Scientist: The target is a bacterial nucleoside 2-deoxyribosyltransferase: MNYVECPHTAETSPSLFLAGGITGCPNWQAIVVEQLQETPLTLFNPRREQFPIDDPTASTFQIRWEYDHLRKADAILFWFPCETLCPIVLYELGAWSMTSKPLFVGVHPHYQRRQDVQIQTALVRPDVAIAHSLEDLVSQVLHWLHSLPAIEND

The starting design is an 87-residue minibinder: GDDDEEAEELVADIYFAMGQLHGALRQLYKKADKDDDDKKELDKEAEKILRKILKLLEELKKVDKNGEVLDDVIFFMKYFFLQIAEQ

Modelled complex:
Amino acid sequence: MNYVECPHTAETSPSLFLAGGITGCPNWQAIVVEQLQETPLTLFNPRREQFPIDDPTASTFQIRWEYDHLRKADAILFWFPCETLCPIVLYELGAWSMTSKPLFVGVHPHYQRRQDVQIQTALVRPDVAIAHSLEDLVSQVLHWLHSLPAIEND
Amino acid sequence: GDDDEEAEELVADIYFAMGQLHGALRQLYKKADKDDDDKKELDKEAEKILRKILKLLEELKKVDKNGEVLDDVIFFMKYFFLQIAEQ
Repeated sequence: MNYVECPHTAETSPSLFLAGGITGCPNWQAIVVEQLQETPLTLFNPRREQFPIDDPTASTFQIRWEYDHLRKADAILFWFPCETLCPIVLYELGAWSMTSKPLFVGVHPHYQRRQDVQIQTALVRPDVAIAHSLEDLVSQVLHWLHSLPAIEND
Repeated sequence: GDDDEEAEELVADIYFAMGQLHGALRQLYKKADKDDDDKKELDKEAEKILRKILKLLEELKKVDKNGEVLDDVIFFMKYFFLQIAEQ
């Protein structure tokens, strides 16, 4: 597993972008990273352990880094925690659900907009099954990874 | 209160719809030199989503007492336009 935290980058495949709640919620990204350690995946994590608060260009860089790595990643994992609404994550799901990119969508059972995410995703991407735990979401990623013929073992 | 909860629901609807508009517009760019019927259908879908966003923004104005939530949405629209401009 190749762990890539903003602002770093990598060109290795297969790759997975970790989209979802950051501010005001548990560090669920660390749980996913731990559960995927024994894989050939490259993981792009926009959640930085140390954000450079004294750099006035940091927010613009973060936005550009996320733009680039959402497009670069072979798949996107979404997690909606129950602690925050995550409006930007809803925007990202709306945009990427209109494409054919592999998506893994997880929603905490008590997320405020759980039904909306479930219903709207099913309308445009009936191939995407909504997971309700991080463990089930990681299981979807592992099944997808094992279905990749040319990439997994290289 | 109840107005704050309604504003959060409207913000969620707006952000989700803005994402869908971005995705639809991205598909239009991919199909720009292909089938005219496909482009017309995508144009109709994009216009429908935009009109939904405009209606949601009008509803947000009714419950956004200080204009602060609407201001946050407008600042996010700079992010949205940046995403489209870098197509």

How does it sit?

Colleague: Its helix 1 lays Y15 against target P87, I88 and Y91, and F16 against a patch around target L90 and L93. From helix 3, F76 and F80 also meet target Y91. These structures and all effects on binding are a model's predictions, presumably sensible but unmeasured.

Scientist: Each variant builds on the baseline, the best design so far. What does G23F+F76Y do?

Colleague: It is computed to be about neutral, so the baseline stays. F23 reaches target M98 and T99, but Y76 loses target Y91, and binder G19 loses its backbone hydrogen bond to target A95. Gains and losses may cancel.

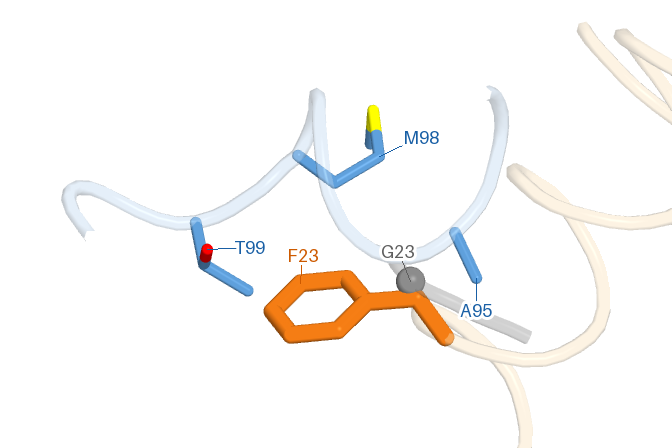
G23F beside target A95, M98 and T99, with the old side chain gray, the new one orange and target residues blue. The close-ups each come from a single predicted structure, whose polar contacts are dashed; the text goes by what most predictions agree on, which may be fewer bonds.

Scientist: And D13Q+F75E?

Colleague: That pair is computed to be favorable and becomes the baseline. D13 forms a salt bridge with target R113 but sits near the negative target D116. Neutral glutamine gives up the bridge and removes the repulsion, plausibly a good trade. Position 75 has no steady contact either way, though it could still contribute.

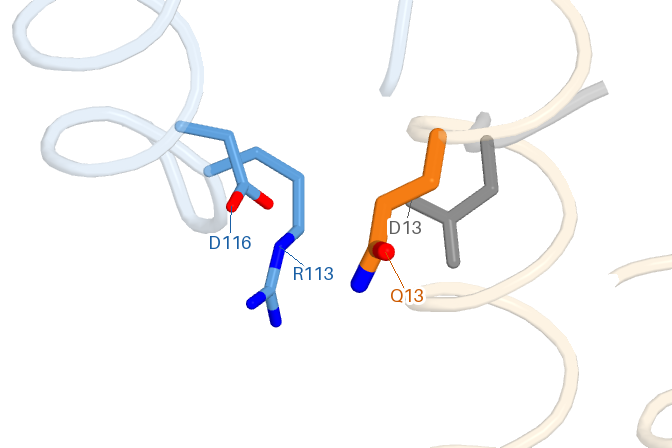
D13Q near target R113 and D116.

Scientist: What about Y15L+E86D?

Colleague: It is computed to be unfavorable. L15 keeps target P87 and adds L90, while binder E8 and E9 slip off target L85 and R113, respectively. Neither residue at 86 holds a contact, so losing the tyrosine seems the likelier cause.

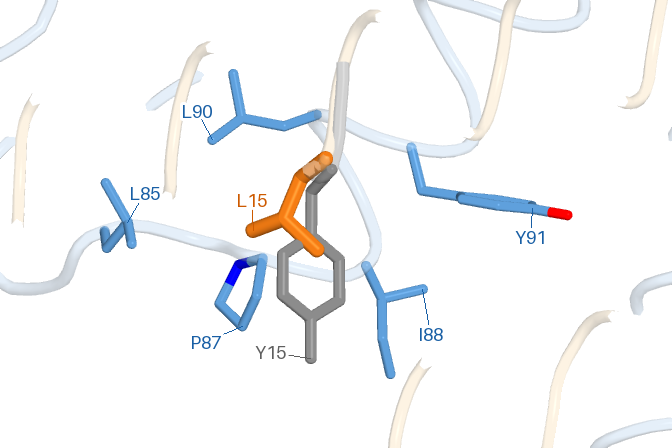
Y15L among target P87, L90 and their neighbors.

Scientist: How does G19D+Q27Y fare?

Colleague: This variant is computed to be strongly unfavorable, and it has no reliable bound position. In the baseline, G19 comes close enough for a backbone hydrogen bond with target A95, whereas Q27 only grazes target M98 and T99. A charged side chain at 19 probably lacks room, though the swaps aren't separated.

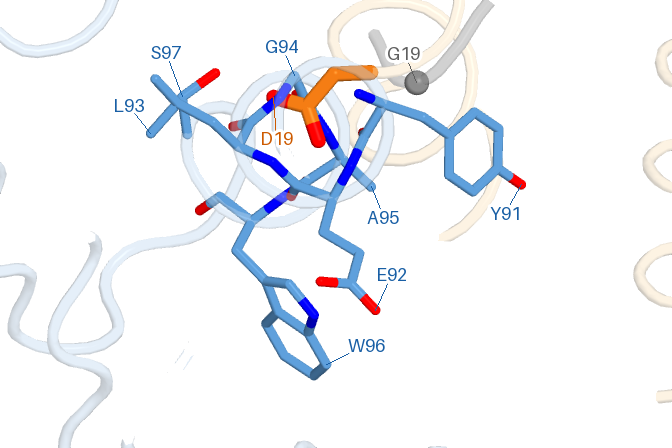
G19D laid onto the earlier design's pose, near target G94 and A95.

Scientist: What comes of E8D+M18L?

Colleague: The computed effect is negligible, and neither swap is kept. The shorter D8 trades contact with target L85 for a hydrogen bond to target Q112. L18 rests on target Y91 as methionine does.

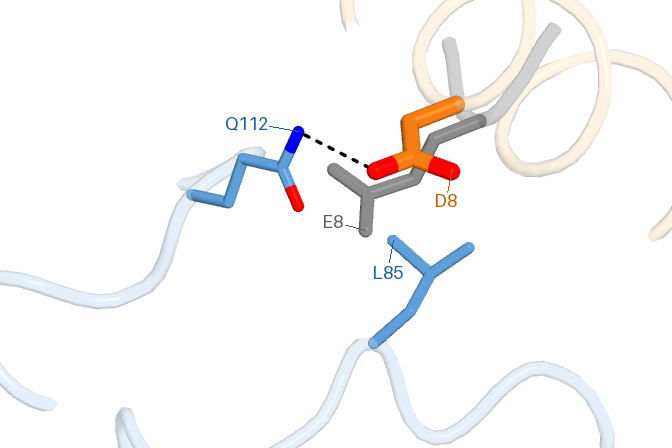
E8D with target L85 and Q112.

Scientist: And Y15I+Y79M?

Colleague: Together they are computed to be highly unfavorable. I15 touches target L90 and Y91 as well as P87, but M79 loses target I63 and binder E8 loses target L85. Touching more residues from position 15 is no guarantee of a better fit.

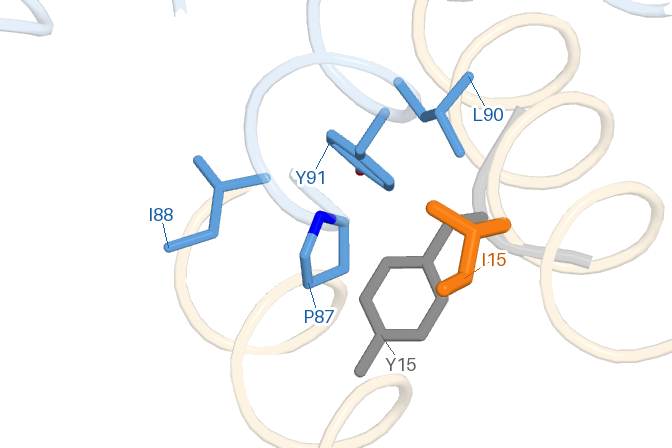
Y15I against target P87, I88, L90 and Y91.

Scientist: What happens with A12T+M18L+Y79V?

Colleague: This set is computed to be favorable, and all three carry forward. A12 meets only target R113, while the larger threonine also reaches L90 and D116, perhaps filling spare room. L18 keeps target Y91, V79 only brushes target I63, and binder Q87 gains a hydrogen bond to target Y67. No swap can take sole credit.

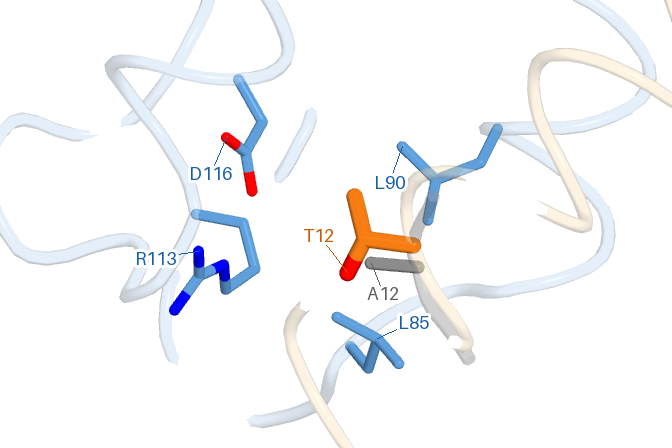
A12T near target L90, R113 and D116.

Scientist: How about F76L+Q83W+Q87I?

Colleague: They are computed to be unfavorable. W83 spreads across target Y67, Y91 and E92, and L76 retains target I88 and Y91. However, I87 gives up the hydrogen bond to target Y67, and helix 1 loses target L85 and G94. The added bulk may shift the binder's seating.

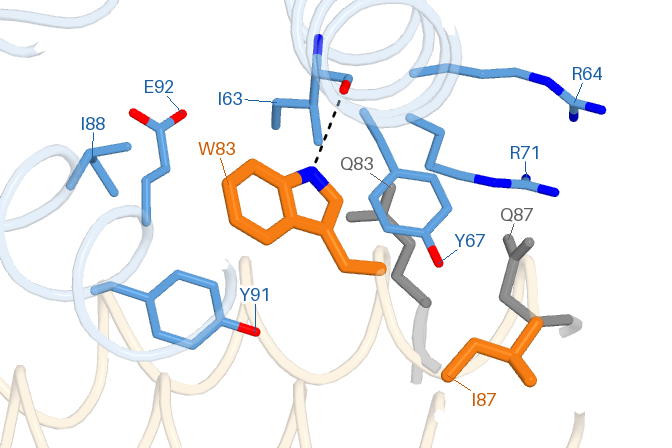
Q83W and Q87I with target Y67, Y91 and E92.

Scientist: And E8L+H22W+E45F?

Colleague: The variant is computed to be level with the baseline, which stands. L8 adds target Q112, and F45 settles against target M98. W22 adds target A95 and W96 but loses histidine's hydrogen bond to target Y91. The extra nonpolar contact brings no evident predicted benefit.

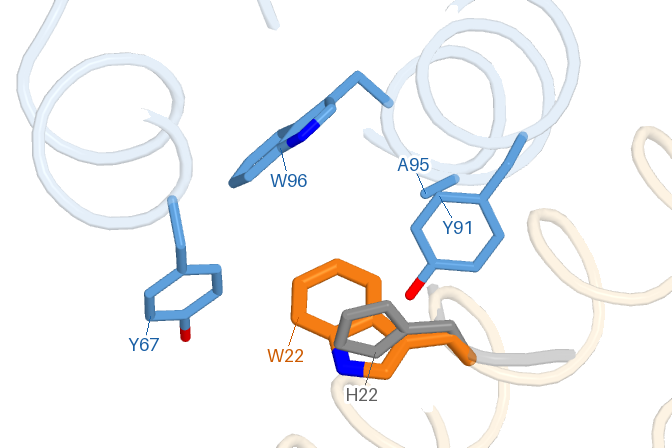
H22W among target Y67, Y91, A95 and W96.

Scientist: What does Y15F+F76I give?

Colleague: A result computed to be unfavorable. F15 still meets target P87, but I76 loses target Y91, and binder F16 loses target G94. Either the missing hydroxyl at 15 or the missing ring at 76 could be responsible.

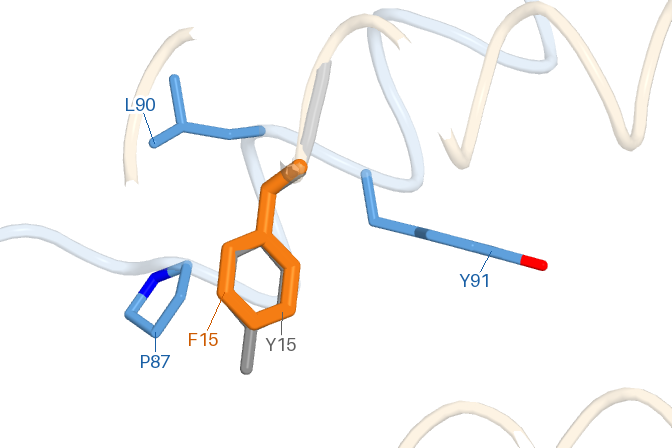
Y15F beside target P87, L90 and Y91.

Scientist: What about D4E+E8I+H22A+F80M?

Colleague: These swaps are computed to be favorable and join the baseline. I8 offers a branched, nonpolar surface to target L85 and R113 and adds Q112. A22 and M80 both stay against target Y91, although histidine's hydrogen bond goes, and E4 makes no lasting contact. Leucine at 8 reaches the same partners in a neutral variant, so the contacts don't fully explain the gain.

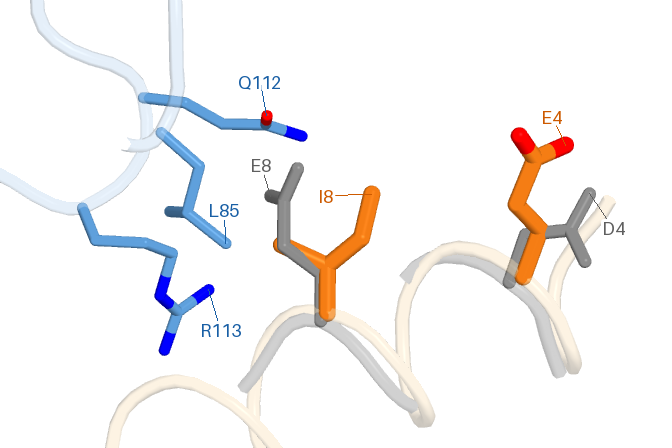
E8I and D4E with target L85, Q112 and R113.

Scientist: And V11Y+F76V?

Colleague: That combination is computed to be very unfavorable. Y11 gains a hold on target L85 and P87, but binder I8 loses that same L85, suggesting competition for space. The small V76 no longer reaches target I88, and binder Q87 loses its hydrogen bond to target Y67.

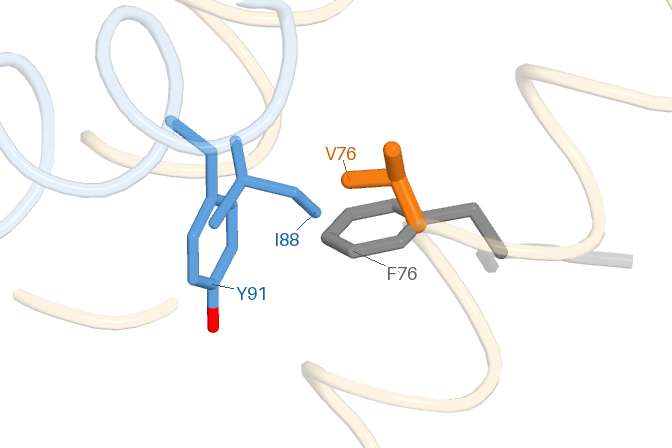
F76V next to target I88 and Y91.

Scientist: How does I8S+T12A+E68K do?

Colleague: It is computed to be unfavorable. S8 hydrogen-bonds to target Q112 but abandons L85 and R113, while A12 loses target L90 and D116. Position 68 has no stable partner before or after. This stretch of helix 1 seems to need enough bulk to cover the target.

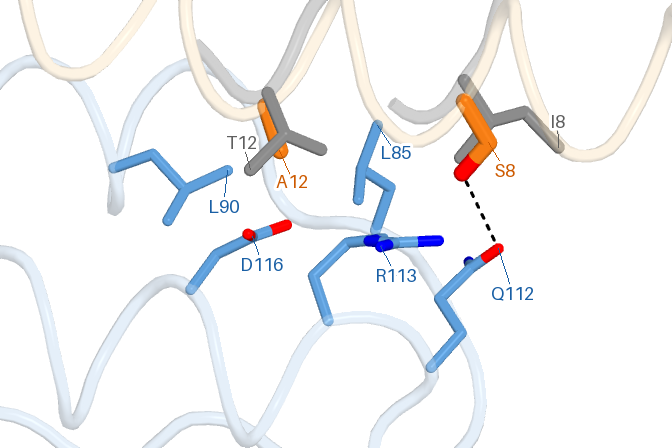
T12A and I8S facing target L85, L90, Q112, R113 and D116.

Scientist: What of F16S+M80F?

Colleague: The pair is computed to be strongly unfavorable, with no dependable placement on the target. The baseline's F16 lies against target L90, L93, D116, V117 and Q120, a site that small, polar serine could hardly fill. Since earlier baselines carry F80, F16S is the likelier cause.

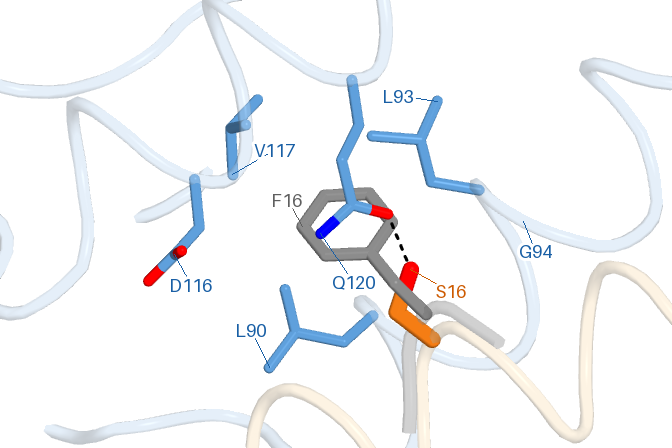
F16S amid target L90, L93, V117 and Q120.

Scientist: And I8M+Y15F+L18N?

Colleague: Those are computed to be very unfavorable. M8 keeps target L85 but loses Q112 and R113. F15 stays on target P87 and N18 on target Y91, though a polar amide may cover that ring less well than leucine. Any of the swaps could contribute.

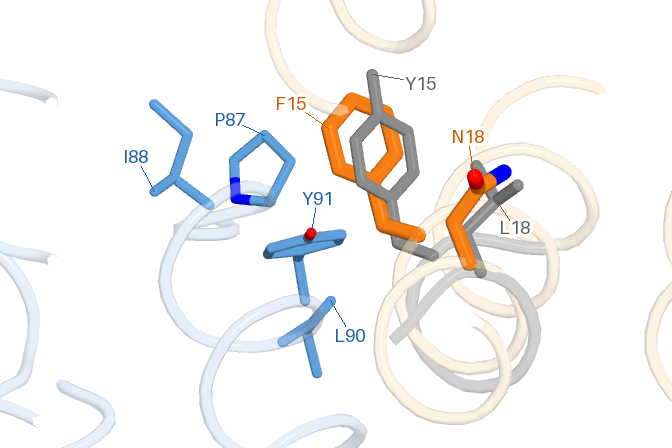
Y15F and L18N near target P87 and Y91.

Scientist: What does F16E+E45L do?

Colleague: Its effect is computed to be sharply unfavorable. E16 keeps target L90 and Q120 but loses L93, D116 and V117, while position 45 only skims target M98 either way. Putting a carboxylate among leucines, near an aspartate, is probably costly.

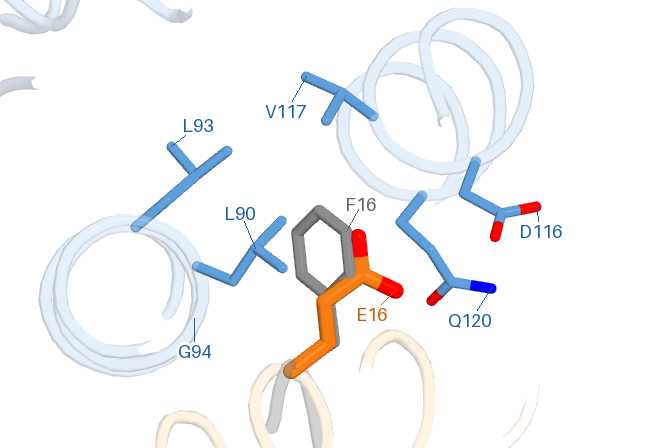
F16E with target L90, L93, D116 and Q120.

Scientist: How about V73L+L82E?

Colleague: This variant is computed to be favorable and becomes the baseline. Neither original residue holds a contact, whereas the longer L73 reaches target Y91 and E82 forms a salt bridge with target R64. Binder E9 also gains a salt bridge to target R113, and binder R26 leaves the like-charged target R71 and hydrogen-bonds to target Y67. These gains apparently outweigh binder L18 and F76 losing target Y91.

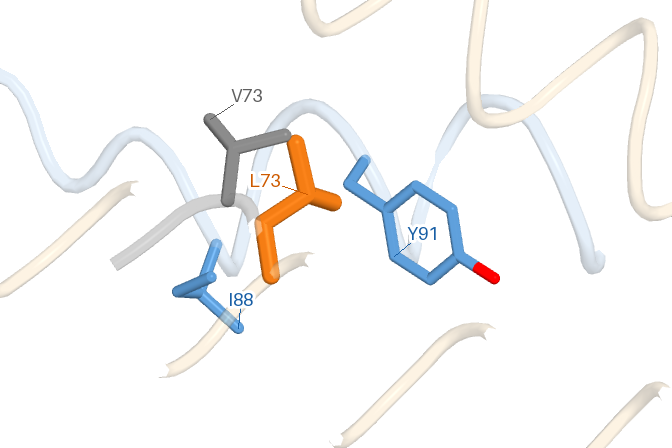
V73L near target I88 and Y91, with the old binder laid onto the new pose.

Scientist: And E9Q+L57I+F76R?

Colleague: They are computed to be highly unfavorable. Q9 still touches target R113 but cannot form the salt bridge. R76 keeps target I88 while losing I63 and E66, and binder R26 loses its hydrogen bond to target Y67. Position 57 has no steady contact, so the charge changes at 9 and 76 are the main suspects.

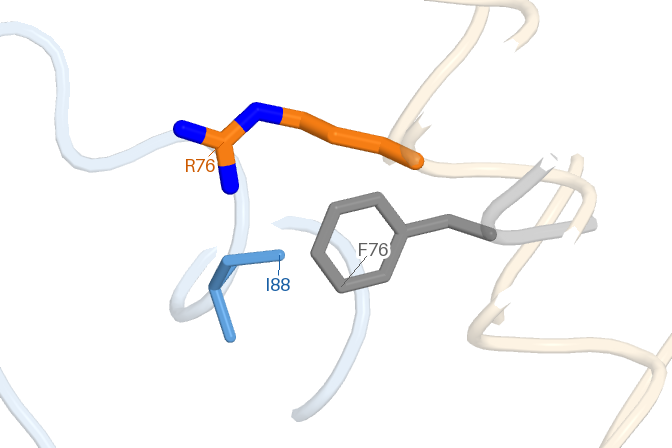
F76R beside target I88, with the old binder laid onto the new pose.

Scientist: Which design is best overall?

Colleague: The one combining D13Q+F75E, A12T+M18L+Y79V, D4E+E8I+H22A+F80M and V73L+L82E. It is computed to be far more favorable than the start, with a confidently predicted interface: GDDEEEAIELVTQIYFALGQLAGALRQLYKKADKDDDDKKELDKEAEKILRKILKLLEELKKVDKNGEVLDDLIEFMKVMFEQIAEQ

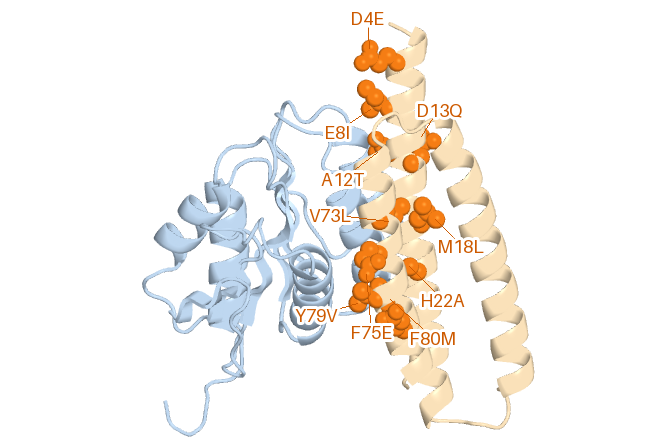
The final complex, with the target pale blue, the binder pale orange and side chains that differ from the start as orange spheres.

Scientist: So what does this target want from a binder?

Colleague: The swaps come in groups, so these preferences are inferred. On helix 1, the predictions favor a large nonpolar F16 against target L90, L93 and V117, tyrosine at 15 against target P87, and glycine at 19, where the backbone meets target A95. They favor moderate bulk at 8 and 12, such as isoleucine and threonine, an acid at 9 for target R113, and a neutral residue at 13 near target D116.

On helix 3, they favor leucine at 73 against target Y91, an aromatic ring at 76 by target I63 and I88, and an acid at 82 for target R64. In the best design, binder Q83 also hydrogen-bonds to target Y67 and R71.

They disfavor a small polar or charged residue at 16, aspartate at 19, replacing Y15, and removing the ring at 76. Extra aromatic bulk at 11, 22, 23 or 83 makes new contacts, but none of those variants improves predicted binding.